A minibinder against a winged helix-turn-helix regulator

The target is a winged helix-turn-helix transcriptional regulator from Streptococcus.

Target sequence: MSVKQLHCQLKRLKTDFDLFASQLARTHDVEHLAGPQGQTLGYLYHHQDEEIFVKDIMREIGISKSVASSLMKRMEKNGFIALVASQKDKRYKQVVLTDLGLLKAEKLKTFFQVLHQNLLTGISQEDLAVAMKVMTQIHHNIQERNRNE

Starting binder sequence: SDDEDLERARRRFMRAQRRLMRAEYDDFEGAARAFTRANEEYLKEYKKKYGDSEELYIIMLSGLMVLLFALTAFLDVMSEYEN

In silico complex, binder last:
């Protein structure tokens, strides 16, 4: 199989995946959570037993302070989070899920469970491990050629 | 502890994923190697704590999808150089 054929097949797979995931997201009422908002919801959902600050979110999802500030404002406007005084140091505000934010995080969790279950149908753990090994080798081979060797 | 090891491995996996998805042409190989190592470590720690589970397969699938889509983006760039 040529690199051109591989590229075409990968583009087809990505297109098919994006369509499937988008339709599934609409069904689960999480259509607009593919990105930093969804990542933040998931992070907060799994860390409800500790105080989470904006800098923790910046580190977790890999965004700048200015992007994080805009993200927090948008999520607060959407009703997903609230900024609440820290119990440890009242000069700082922790980020907490609202009831709506918790509901959306639970829907997002269900969405990923269904997505992954559908994608894993007919695929054994051994087959998945082989596919990972093959993809890793392909990435390596491409980089060796690009170093002009 | 197992909990601390797993959380550290998860964070390394998430960072490596971001690096690979954002990698420019000159960082692609390094980012892909770092991601592969981080994914293997995360799978190891997850299996150590929880054993074989459906979630373990989901982590493997997530890693595969990241590599597939990163390769697609890389080949898109290479196609532009040819045209």
């Amino acid at each position: 199989m040529s690199v051109k054929q591989l590229h075409c097949q990968l583009k087809r797979l990505k297109t098919d995946f994006d369509l499937f995931a988008s339709q599934l997201a609409r069904t689960h009422d999480v259509e607009h959570l593919a990105g930093p908002q969804g990542q933040t919801l998931g992070y907060l959902y799994h860390h409800q037993d500790e105080e989470i600050f904006v800098k923790d979110i910046m580190r977790e999802i890999g965004i700048s302070k200015s992007v994080a500030s805009s993200l927090m404002k948008r999520m607060e406007k959407n009703g997903f989070i609230a900024l609440v005084a820290s119990q440890k140091d009242k000069r700082y505000k922790q980020v907490v899920l609202t009831d709506l934010g918790l509901l959306k995080a639970e829907k997002l969790k269900t969405f990923f469970q269904v997505l992954h279950q559908n994608l894993l149908t007919g695929i054994s753990q051994e087959d998945l491990a082989v596919a990972m090994k093959v993809m890793t080798q392909i990435h390596h081979n491409i980089q060796e050629r690009n170093r002009n060797e | 502890s197992d909990d601390e090891d797993l959380e550290r491995a998860r964070r390394r996996f998430m960072r490596a994923q971001r690096r690979l998805m954002r990698a420019e042409y000159d960082d692609f190989e390094g980012a892909a190697r770092a991601f592969t190592r981080a994914n293997e470590e995360y799978l190891k720690e997850y299996k150590k704590k929880y054993g074989d589970s459906e979630e373990l397969y989901i982590i493997m699938l997530s890693g595969l999808m990241v590599l597939l889509f990163a390769l697609t983006a890389f080949l898109d760039v290479m196609s532009e150089y040819e045209n």

Every complex described here is a computed model, and each verdict on binding is read from such models, not from an experiment.

The first step changes the binder's Glu29→Leu, and the new version underperforms the starting design in silico. Residue 29 sits on the binder's second helix. As glutamate it lies against the target's Gln143 and forms a salt bridge with Arg147, although the target's Glu144, of like charge, is also close. The leucine is not placed with confidence, so no new contacts can be read. A likely reason for the drop is that leucine has no charge with which to answer Arg147. Glu29 stays.

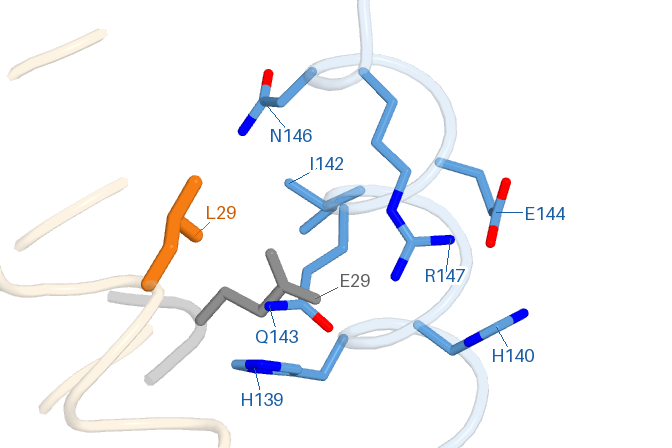
Close-up of Glu29→Leu, with the old side chain in gray, the new one in orange and target residues, including Gln143, Glu144 and Arg147, in blue. In every panel, a dashed line is a polar contact in that particular model; the discussion ignores those that don't recur across predictions.

The next step is Ile58→Glu, on the binder's third helix, and computed binding goes up. Both side chains rest against the target's His116, so the contact survives while its chemistry changes: a polar, negatively charged group probably suits a histidine better than a purely greasy one does. Elsewhere, the backbone of the binder's Asp76 gains a hydrogen bond to the target's His7, while Glu29 loses its salt bridge with Arg147 and Leu71 loses its contact with His139. Glu58 is carried forward into the running best.

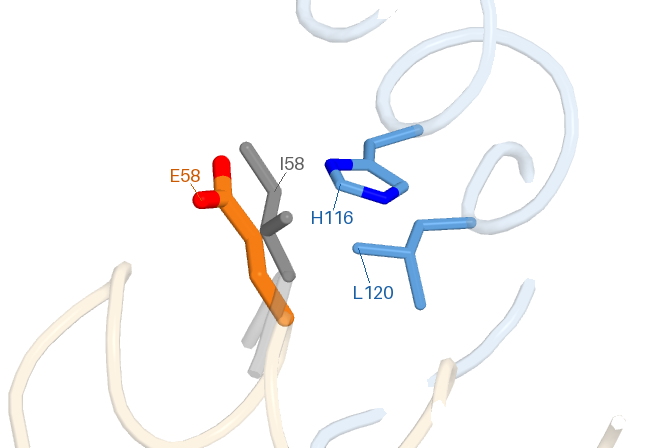
Close-up of Ile58→Glu, with the target's His116 and Leu120.

Arg18→Ser, on the first helix, comes next, and this version outperforms the running best in silico. The arginine had hydrogen-bonded to the backbone of the target's Glu60 and lain against Ile61 and Gly62; the serine, much shorter, makes no lasting contact with the target. In compensation, the binder's Arg15 now hydrogen-bonds to the backbone of the target's Arg59, and Met60 reaches Met132. These gains may offset the loss, but the contacts do not settle why the result is better. Ser18 joins the running best.

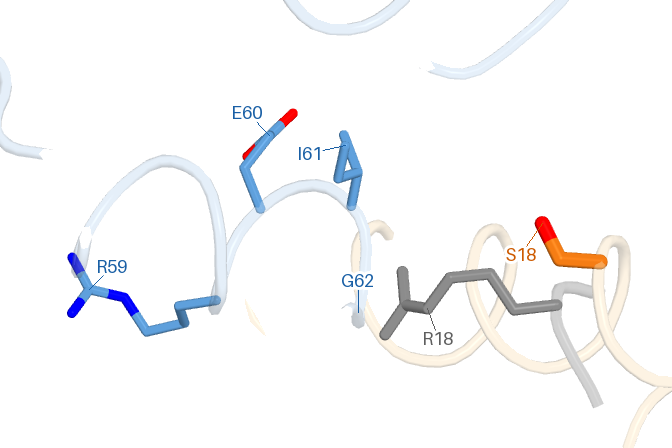
Close-up of Arg18→Ser, with the target's Arg59, Glu60, Ile61 and Gly62.

Now Glu40→Leu, on the second helix: predicted affinity is far lower than for the running best. The glutamate makes only slight contact with the target's Thr136, and the leucine has no reliable position in the model. The change swaps a charged side chain for a greasy one of similar size, so the lost charge may matter, but so faint a contact cannot explain so large a drop. Glu40 is kept.

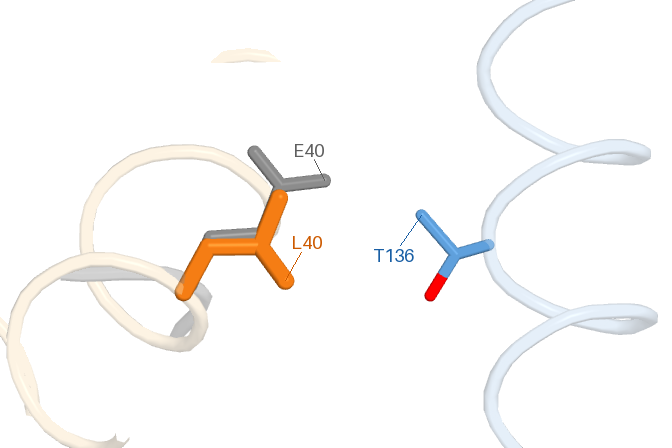
Close-up of Glu40→Leu, the variant laid onto the earlier design's pose, with the target's Thr136.

The same position is tried again with Glu40→Asp, and computed binding goes down, though less steeply. Aspartate keeps the negative charge on a shorter side chain, and it touches Thr136 as lightly as glutamate did. The only other difference is that the binder's Met60 no longer reaches the target's Met132. Charge alone is evidently not enough here; side-chain length may count too, although the local contacts do not show how. Glu40 stays in the running best.

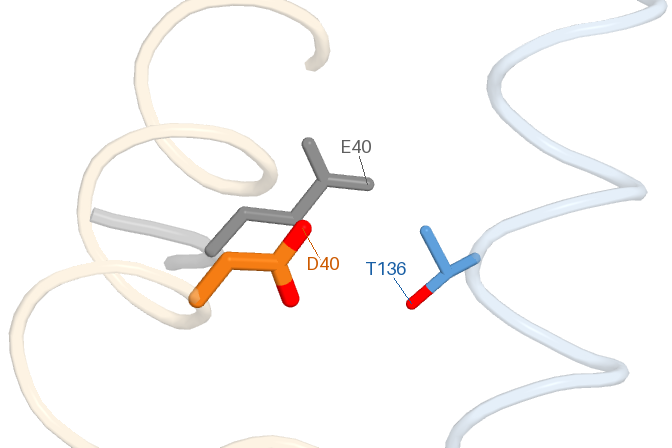
Close-up of Glu40→Asp, with the target's Thr136.

Leu67→Ile, in the middle of the third helix, underperforms the running best by a wide margin in silico. Leu67 lies against the target's Met135 and His139, and its backbone hydrogen-bonds to His139. The isoleucine is not confidently placed, so what becomes of those contacts is unknown. Since the two side chains match in size and greasiness and differ mainly in where they branch, shape is the likeliest reason. Leu67 remains.

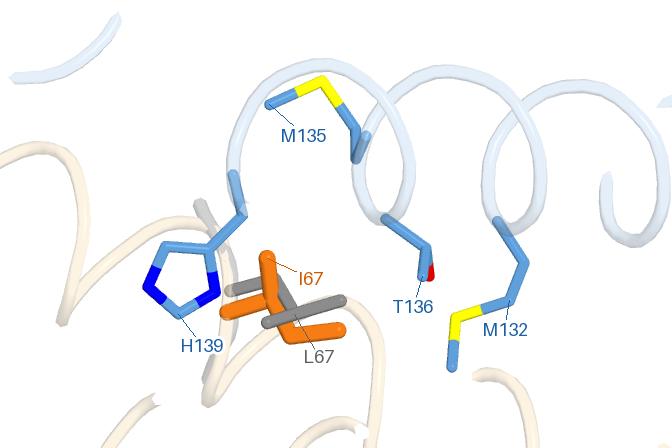
Close-up of Leu67→Ile, with the target's Met132, Met135, Thr136 and His139.

With Tyr57→Lys, near the start of the third helix, predicted affinity is higher. The tyrosine had hydrogen-bonded to the target's Gln125 and rested on Gln125 and Leu128. The lysine covers Leu120, Gln125 and Leu128, and its side chain hydrogen-bonds to the backbone of Ile123. That fits a side chain with a long greasy stem and a charged tip, which can do both jobs. Around it, the binder's Asp52 gains a hydrogen bond to Gln125 and Met60 gains contact with the same residue, while Arg33 leaves Gln143, Met60 leaves Met132 and Leu61 leaves Leu128. Lys57 enters the running best.

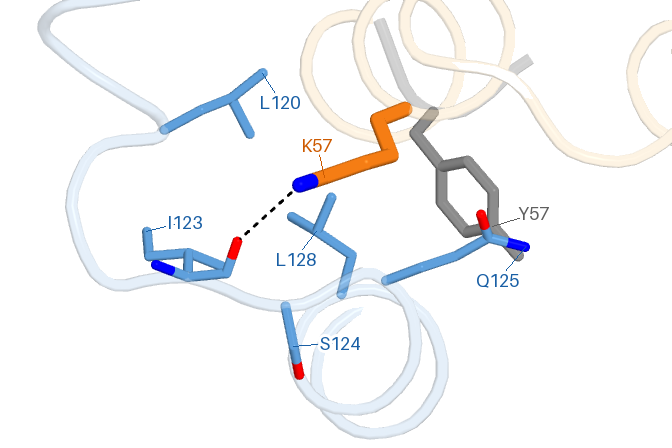
Close-up of Tyr57→Lys, with the target's Leu120, Ile123, Ser124, Gln125 and Leu128.

The following step, Leu75→Asn, sends computed binding down sharply. Position 75 is toward the far end of the third helix, where leucine rests against the target's His7. Asparagine keeps that contact and even adds a hydrogen bond to His7, and the binder's Ser18 and Arg22 gain hydrogen bonds to the backbones of Ile61 and Gly62. Yet Leu71 loses Met135, Thr72 loses Lys11 and the backbone of Asp76 loses its bond to His7. The likely reason is that a polar side chain gives up greasy surface that one extra hydrogen bond does not repay. Leu75 stays.

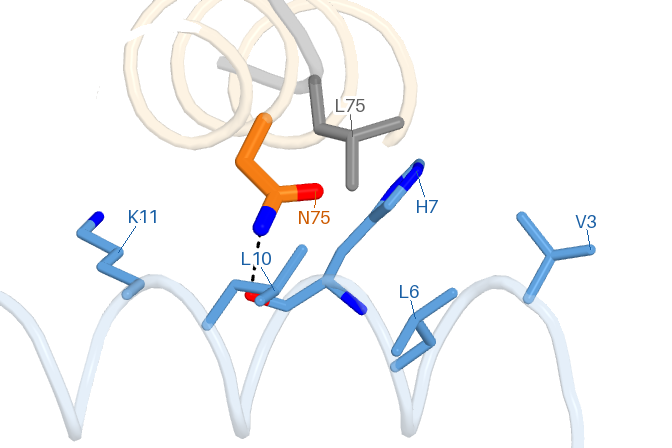
Close-up of Leu75→Asn, with the target's Val3, Leu6, His7, Leu10 and Lys11.

Met60→Ala, also on the third helix, is far behind the running best in predicted affinity. Methionine spans the target's Gln125, Leu128 and Ala129; alanine touches only Leu128. Asp52 also loses its hydrogen bond to Gln125, and the backbone of Asp76 its bond to His7, while Ser18 gains a bond to the backbone of Ile61 and Leu67 gains contact with Met132. Alanine is probably just too small to fill the space methionine did. Met60 is retained.

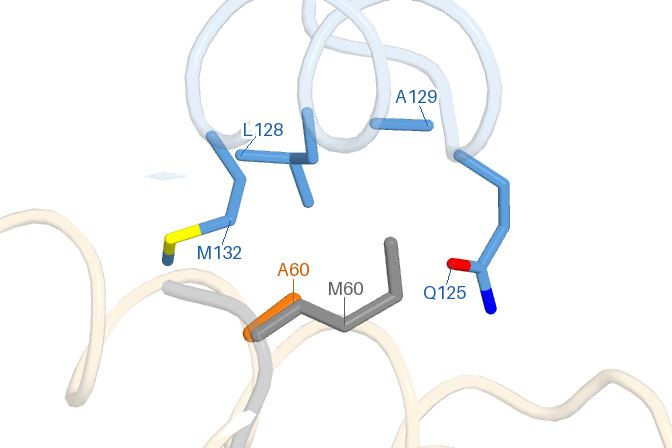
Close-up of Met60→Ala, with the target's Gln125, Leu128, Ala129 and Met132.

Lys57→Arg revisits a position already changed once, and it underperforms the running best in silico. Arginine keeps the positive charge, the hydrogen bond to the backbone of Ile123 and the contacts with Leu120 and Gln125, but it loses Leu128. Arg33 regains Gln143, and the binder's Glu7 is no longer close to the like-charged Glu60, neither of which looks harmful. With charge unchanged, arginine's bulkier head group is the plausible culprit. Lys57 stays.

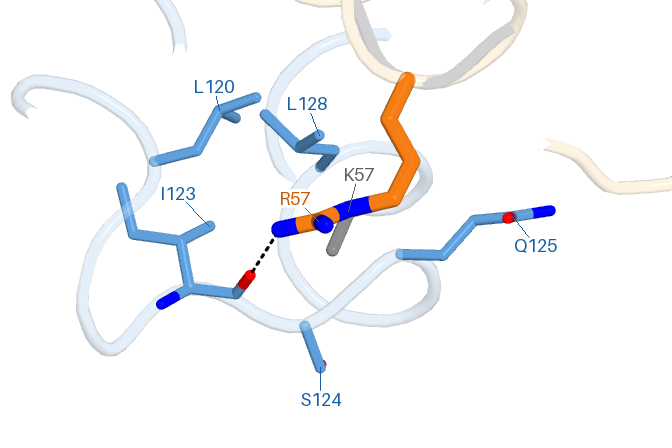
Close-up of Lys57→Arg, with the target's Leu120, Ile123, Ser124, Gln125 and Leu128.

Phe28→Leu, on the second helix, leaves computed binding about where it was. The phenylalanine lies against the target's His139, and the leucine has no lasting contact with the target at all. Losing an aromatic contact without a penalty suggests that this one contributes little to the prediction. With nothing gained, the running best keeps Phe28.

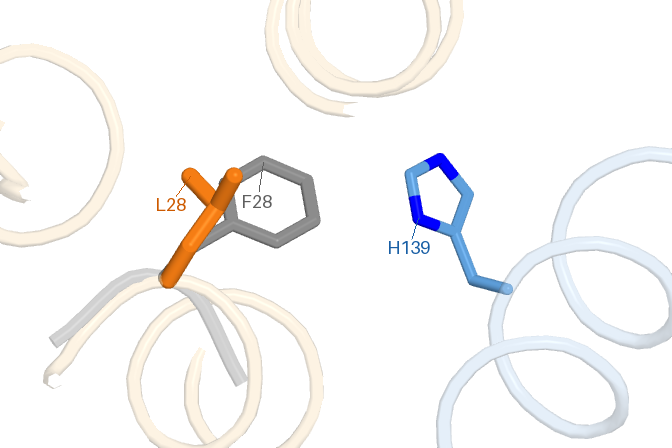
Close-up of Phe28→Leu, with the target's His139.

Two changes arrive together in Ser18→Arg/Thr36→Ile, and the pair outperforms the running best in silico. The first returns helix one to its original arginine, which again hydrogen-bonds to the backbone of Glu60 and rests on Ile61 and Gly62, where serine had only grazed Ile61. The second, on helix two, replaces a threonine that hardly met Thr136 with an isoleucine that lies against Thr136 and His139. Leu71 loses Ile138. Isoleucine's larger greasy surface may help, but the two changes are never separated, so neither can claim the gain. Both Arg18 and Ile36 are carried forward.

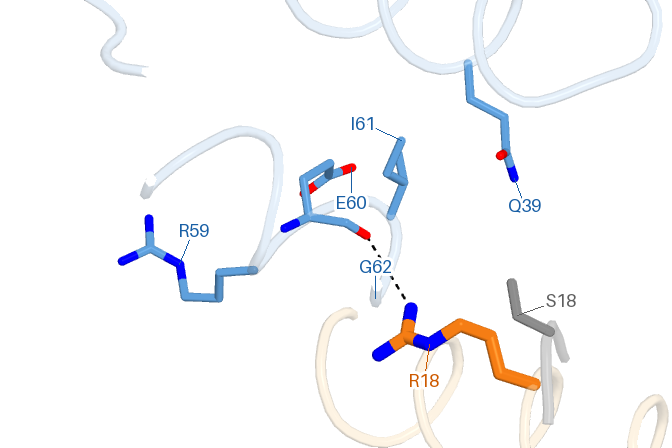
Close-up of Ser18→Arg, with the target's Gln39, Arg59, Glu60, Ile61 and Gly62.

Met60→Arg gives a much lower predicted affinity than the running best. The arginine hydrogen-bonds to Gln125 and still touches Leu128, but it leaves Ala129. Asp52 loses its hydrogen bond to Gln125, while the backbone of Ser53 gains one. A charged side chain is probably a poor substitute for methionine beside greasy residues such as Leu128 and Ala129. Met60 is kept once more.

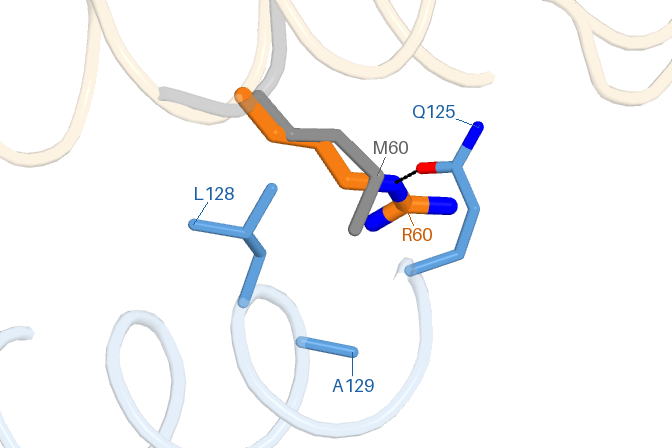
Close-up of Met60→Arg, with the target's Gln125, Leu128 and Ala129.

Glu29→Leu/Asn39→Tyr changes two places on the second helix, and computed binding goes down. On paper the contacts improve: Leu29 reaches Ile142, Gln143 and Asn146, where the glutamate met only Gln143, and Tyr39 rests on Met132, which asparagine hardly touched. Against that, the backbone of Leu67 loses its hydrogen bond to His139. That loss may be part of the answer, but the contacts do not fully explain the result or say which change is to blame. Neither is carried forward.

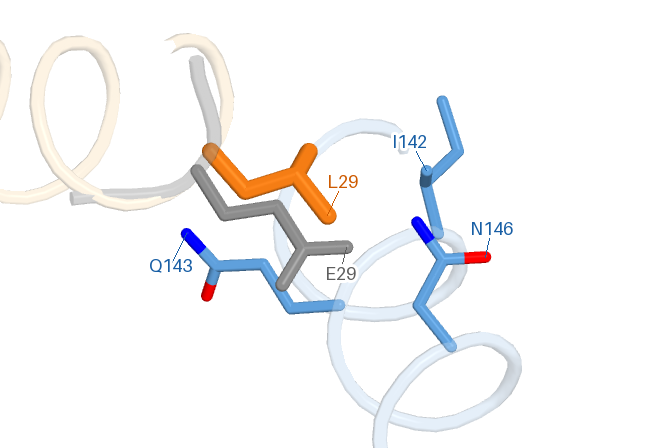
Close-up of Glu29→Leu, with the target's Ile142, Gln143 and Asn146.

Next, Arg18→Leu/Leu68→Phe pairs a change on helix one with one on helix three, and it underperforms the running best in silico. Leu18 has no lasting contact with the target, so the hydrogen bond to the backbone of Glu60 and the contacts with Ile61 and Gly62 are gone. Phe68 swaps Met135 for Leu10, Leu13 and Lys14. Leucine cannot hydrogen-bond through its side chain as arginine does, which may account for some of the drop, but the share of each change is unknown. Arg18 and Leu68 remain.

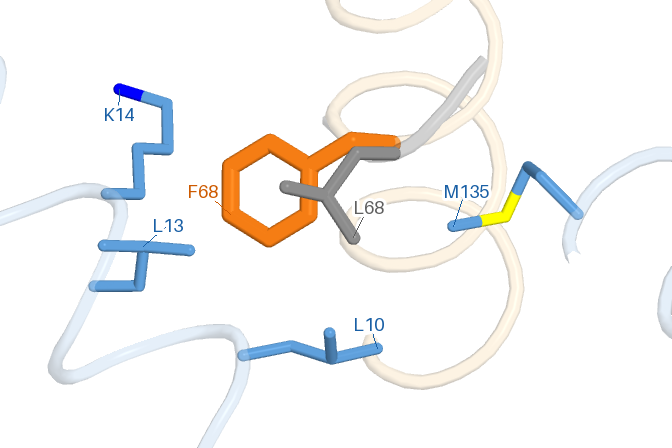
Close-up of Leu68→Phe, with the target's Leu10, Leu13, Lys14 and Met135.

In Arg22→Ile/Leu68→Trp, predicted affinity is again lower than for the running best. Arg22, on the first helix, hydrogen-bonds to the backbone of Gly62; the isoleucine makes no steady contact. Trp68 leaves Met135 but gains Leu10, Leu13, Lys14 and Phe17, plus a hydrogen bond to the backbone of Leu10. Meanwhile Arg18 loses its bond to the backbone of Glu60. The tryptophan's broad new contact may not repay the polar bonds lost on helix one, though the two changes cannot be judged separately. Both are dropped.

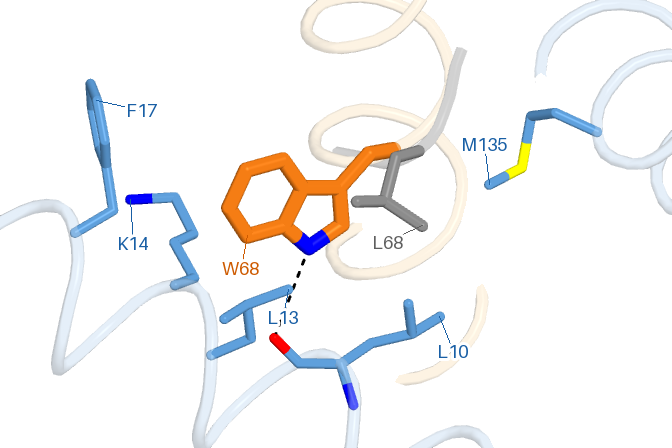
Close-up of Leu68→Trp, with the target's Leu10, Leu13, Lys14, Phe17 and Met135.

Lys57→Trp/Met65→Phe, both on the third helix, takes computed binding far down. Lys57 had hydrogen-bonded to the backbone of Ile123 and covered Ser124, Gln125 and Leu128, and Met65 had rested on Phe17. Neither new side chain is confidently placed, so the replacement contacts are unknown. Tryptophan lacks lysine's positive charge, which may be one cause, but the blame cannot be divided. Lys57 and Met65 stay in the running best.

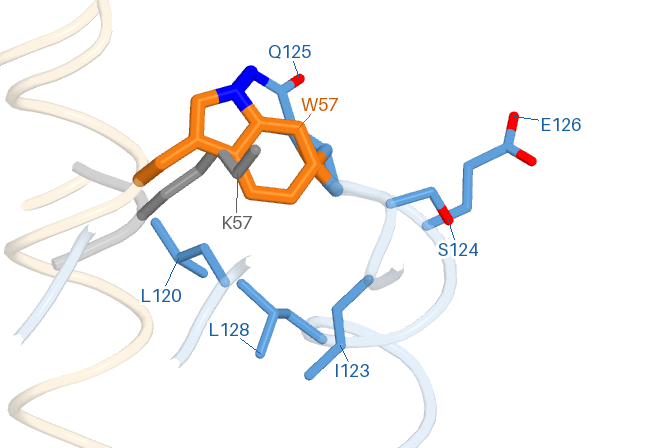
Close-up of Lys57→Trp, with the target's Leu120, Ile123, Ser124, Gln125, Glu126 and Leu128.

Arg18→His/Leu75→Phe is the next pair, and it falls below the running best in silico. His18 finds no lasting contact, giving up the bond to the backbone of Glu60 and the contacts with Ile61 and Gly62. Phe75 does the opposite, reaching Val3, Leu6, His7 and Leu10 where leucine met only His7, and Leu71 regains Ile138. The shorter histidine's lost contacts may outweigh the aromatic ring's gains, but the pair leaves this open. Arg18 and Leu75 are kept.

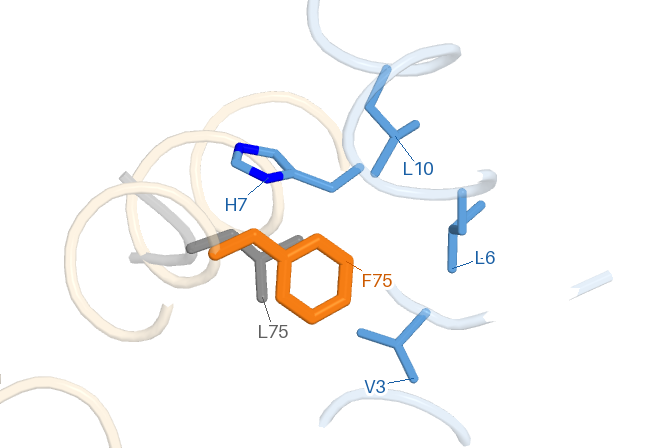
Close-up of Leu75→Phe, with the target's Val3, Leu6, His7 and Leu10.

The overall best is therefore the version reached with Arg18 and Ile36. It differs from the starting design by Thr36→Ile, Tyr57→Lys and Ile58→Glu, and its predicted affinity is far higher.

Final binder sequence: SDDEDLERARRRFMRAQRRLMRAEYDDFEGAARAFIRANEEYLKEYKKKYGDSEELKEIMLSGLMVLLFALTAFLDVMSEYEN

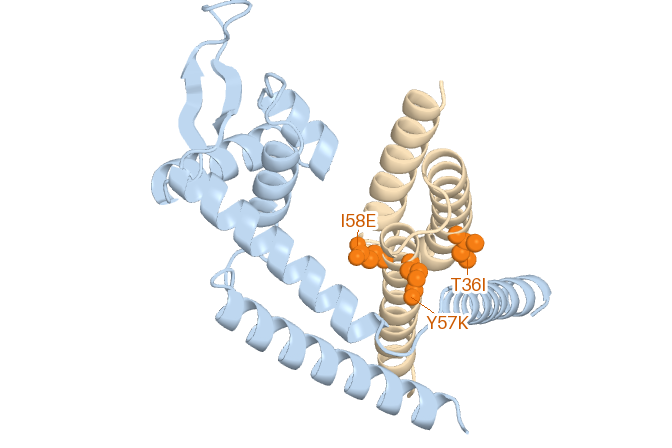
The whole final complex, with the target in pale blue, the binder in pale orange and the side chains that differ from the start as orange spheres.

What does this target want from a binder? The predictions favor a third helix that carries most of the interface. Its greasy positions call for close-fitting, unbranched or leucine-type side chains: methionine at 60, where both a small alanine and a charged arginine cost a great deal, and leucine at 67, where even isoleucine fails badly. Leucine is also favored at 75; asparagine there is far worse, while phenylalanine was tried only beside another change. At 68, larger aromatic rings gained contacts without a better result, again only in pairs.

At the edge of that helix the predictions favor charge: lysine at 57, ahead of tyrosine and arginine, to reach the backbone of Ile123 while covering Gln125 and Leu128, and glutamate at 58 beside His116. On helix two, they favor keeping glutamate at 29 and 40, though the contacts at 40 do not say why. Isoleucine at 36 looks promising but unproven alone, and position 28 tolerates either phenylalanine or leucine. On helix one, arginine at 18 and 22 can bond to the backbones of Glu60 and Gly62, yet serine at 18 did well in an earlier setting, so that preference depends on the surroundings. Above all, the predictions advise against trimming or charging the greasy core, and against counting contacts as if more were always better.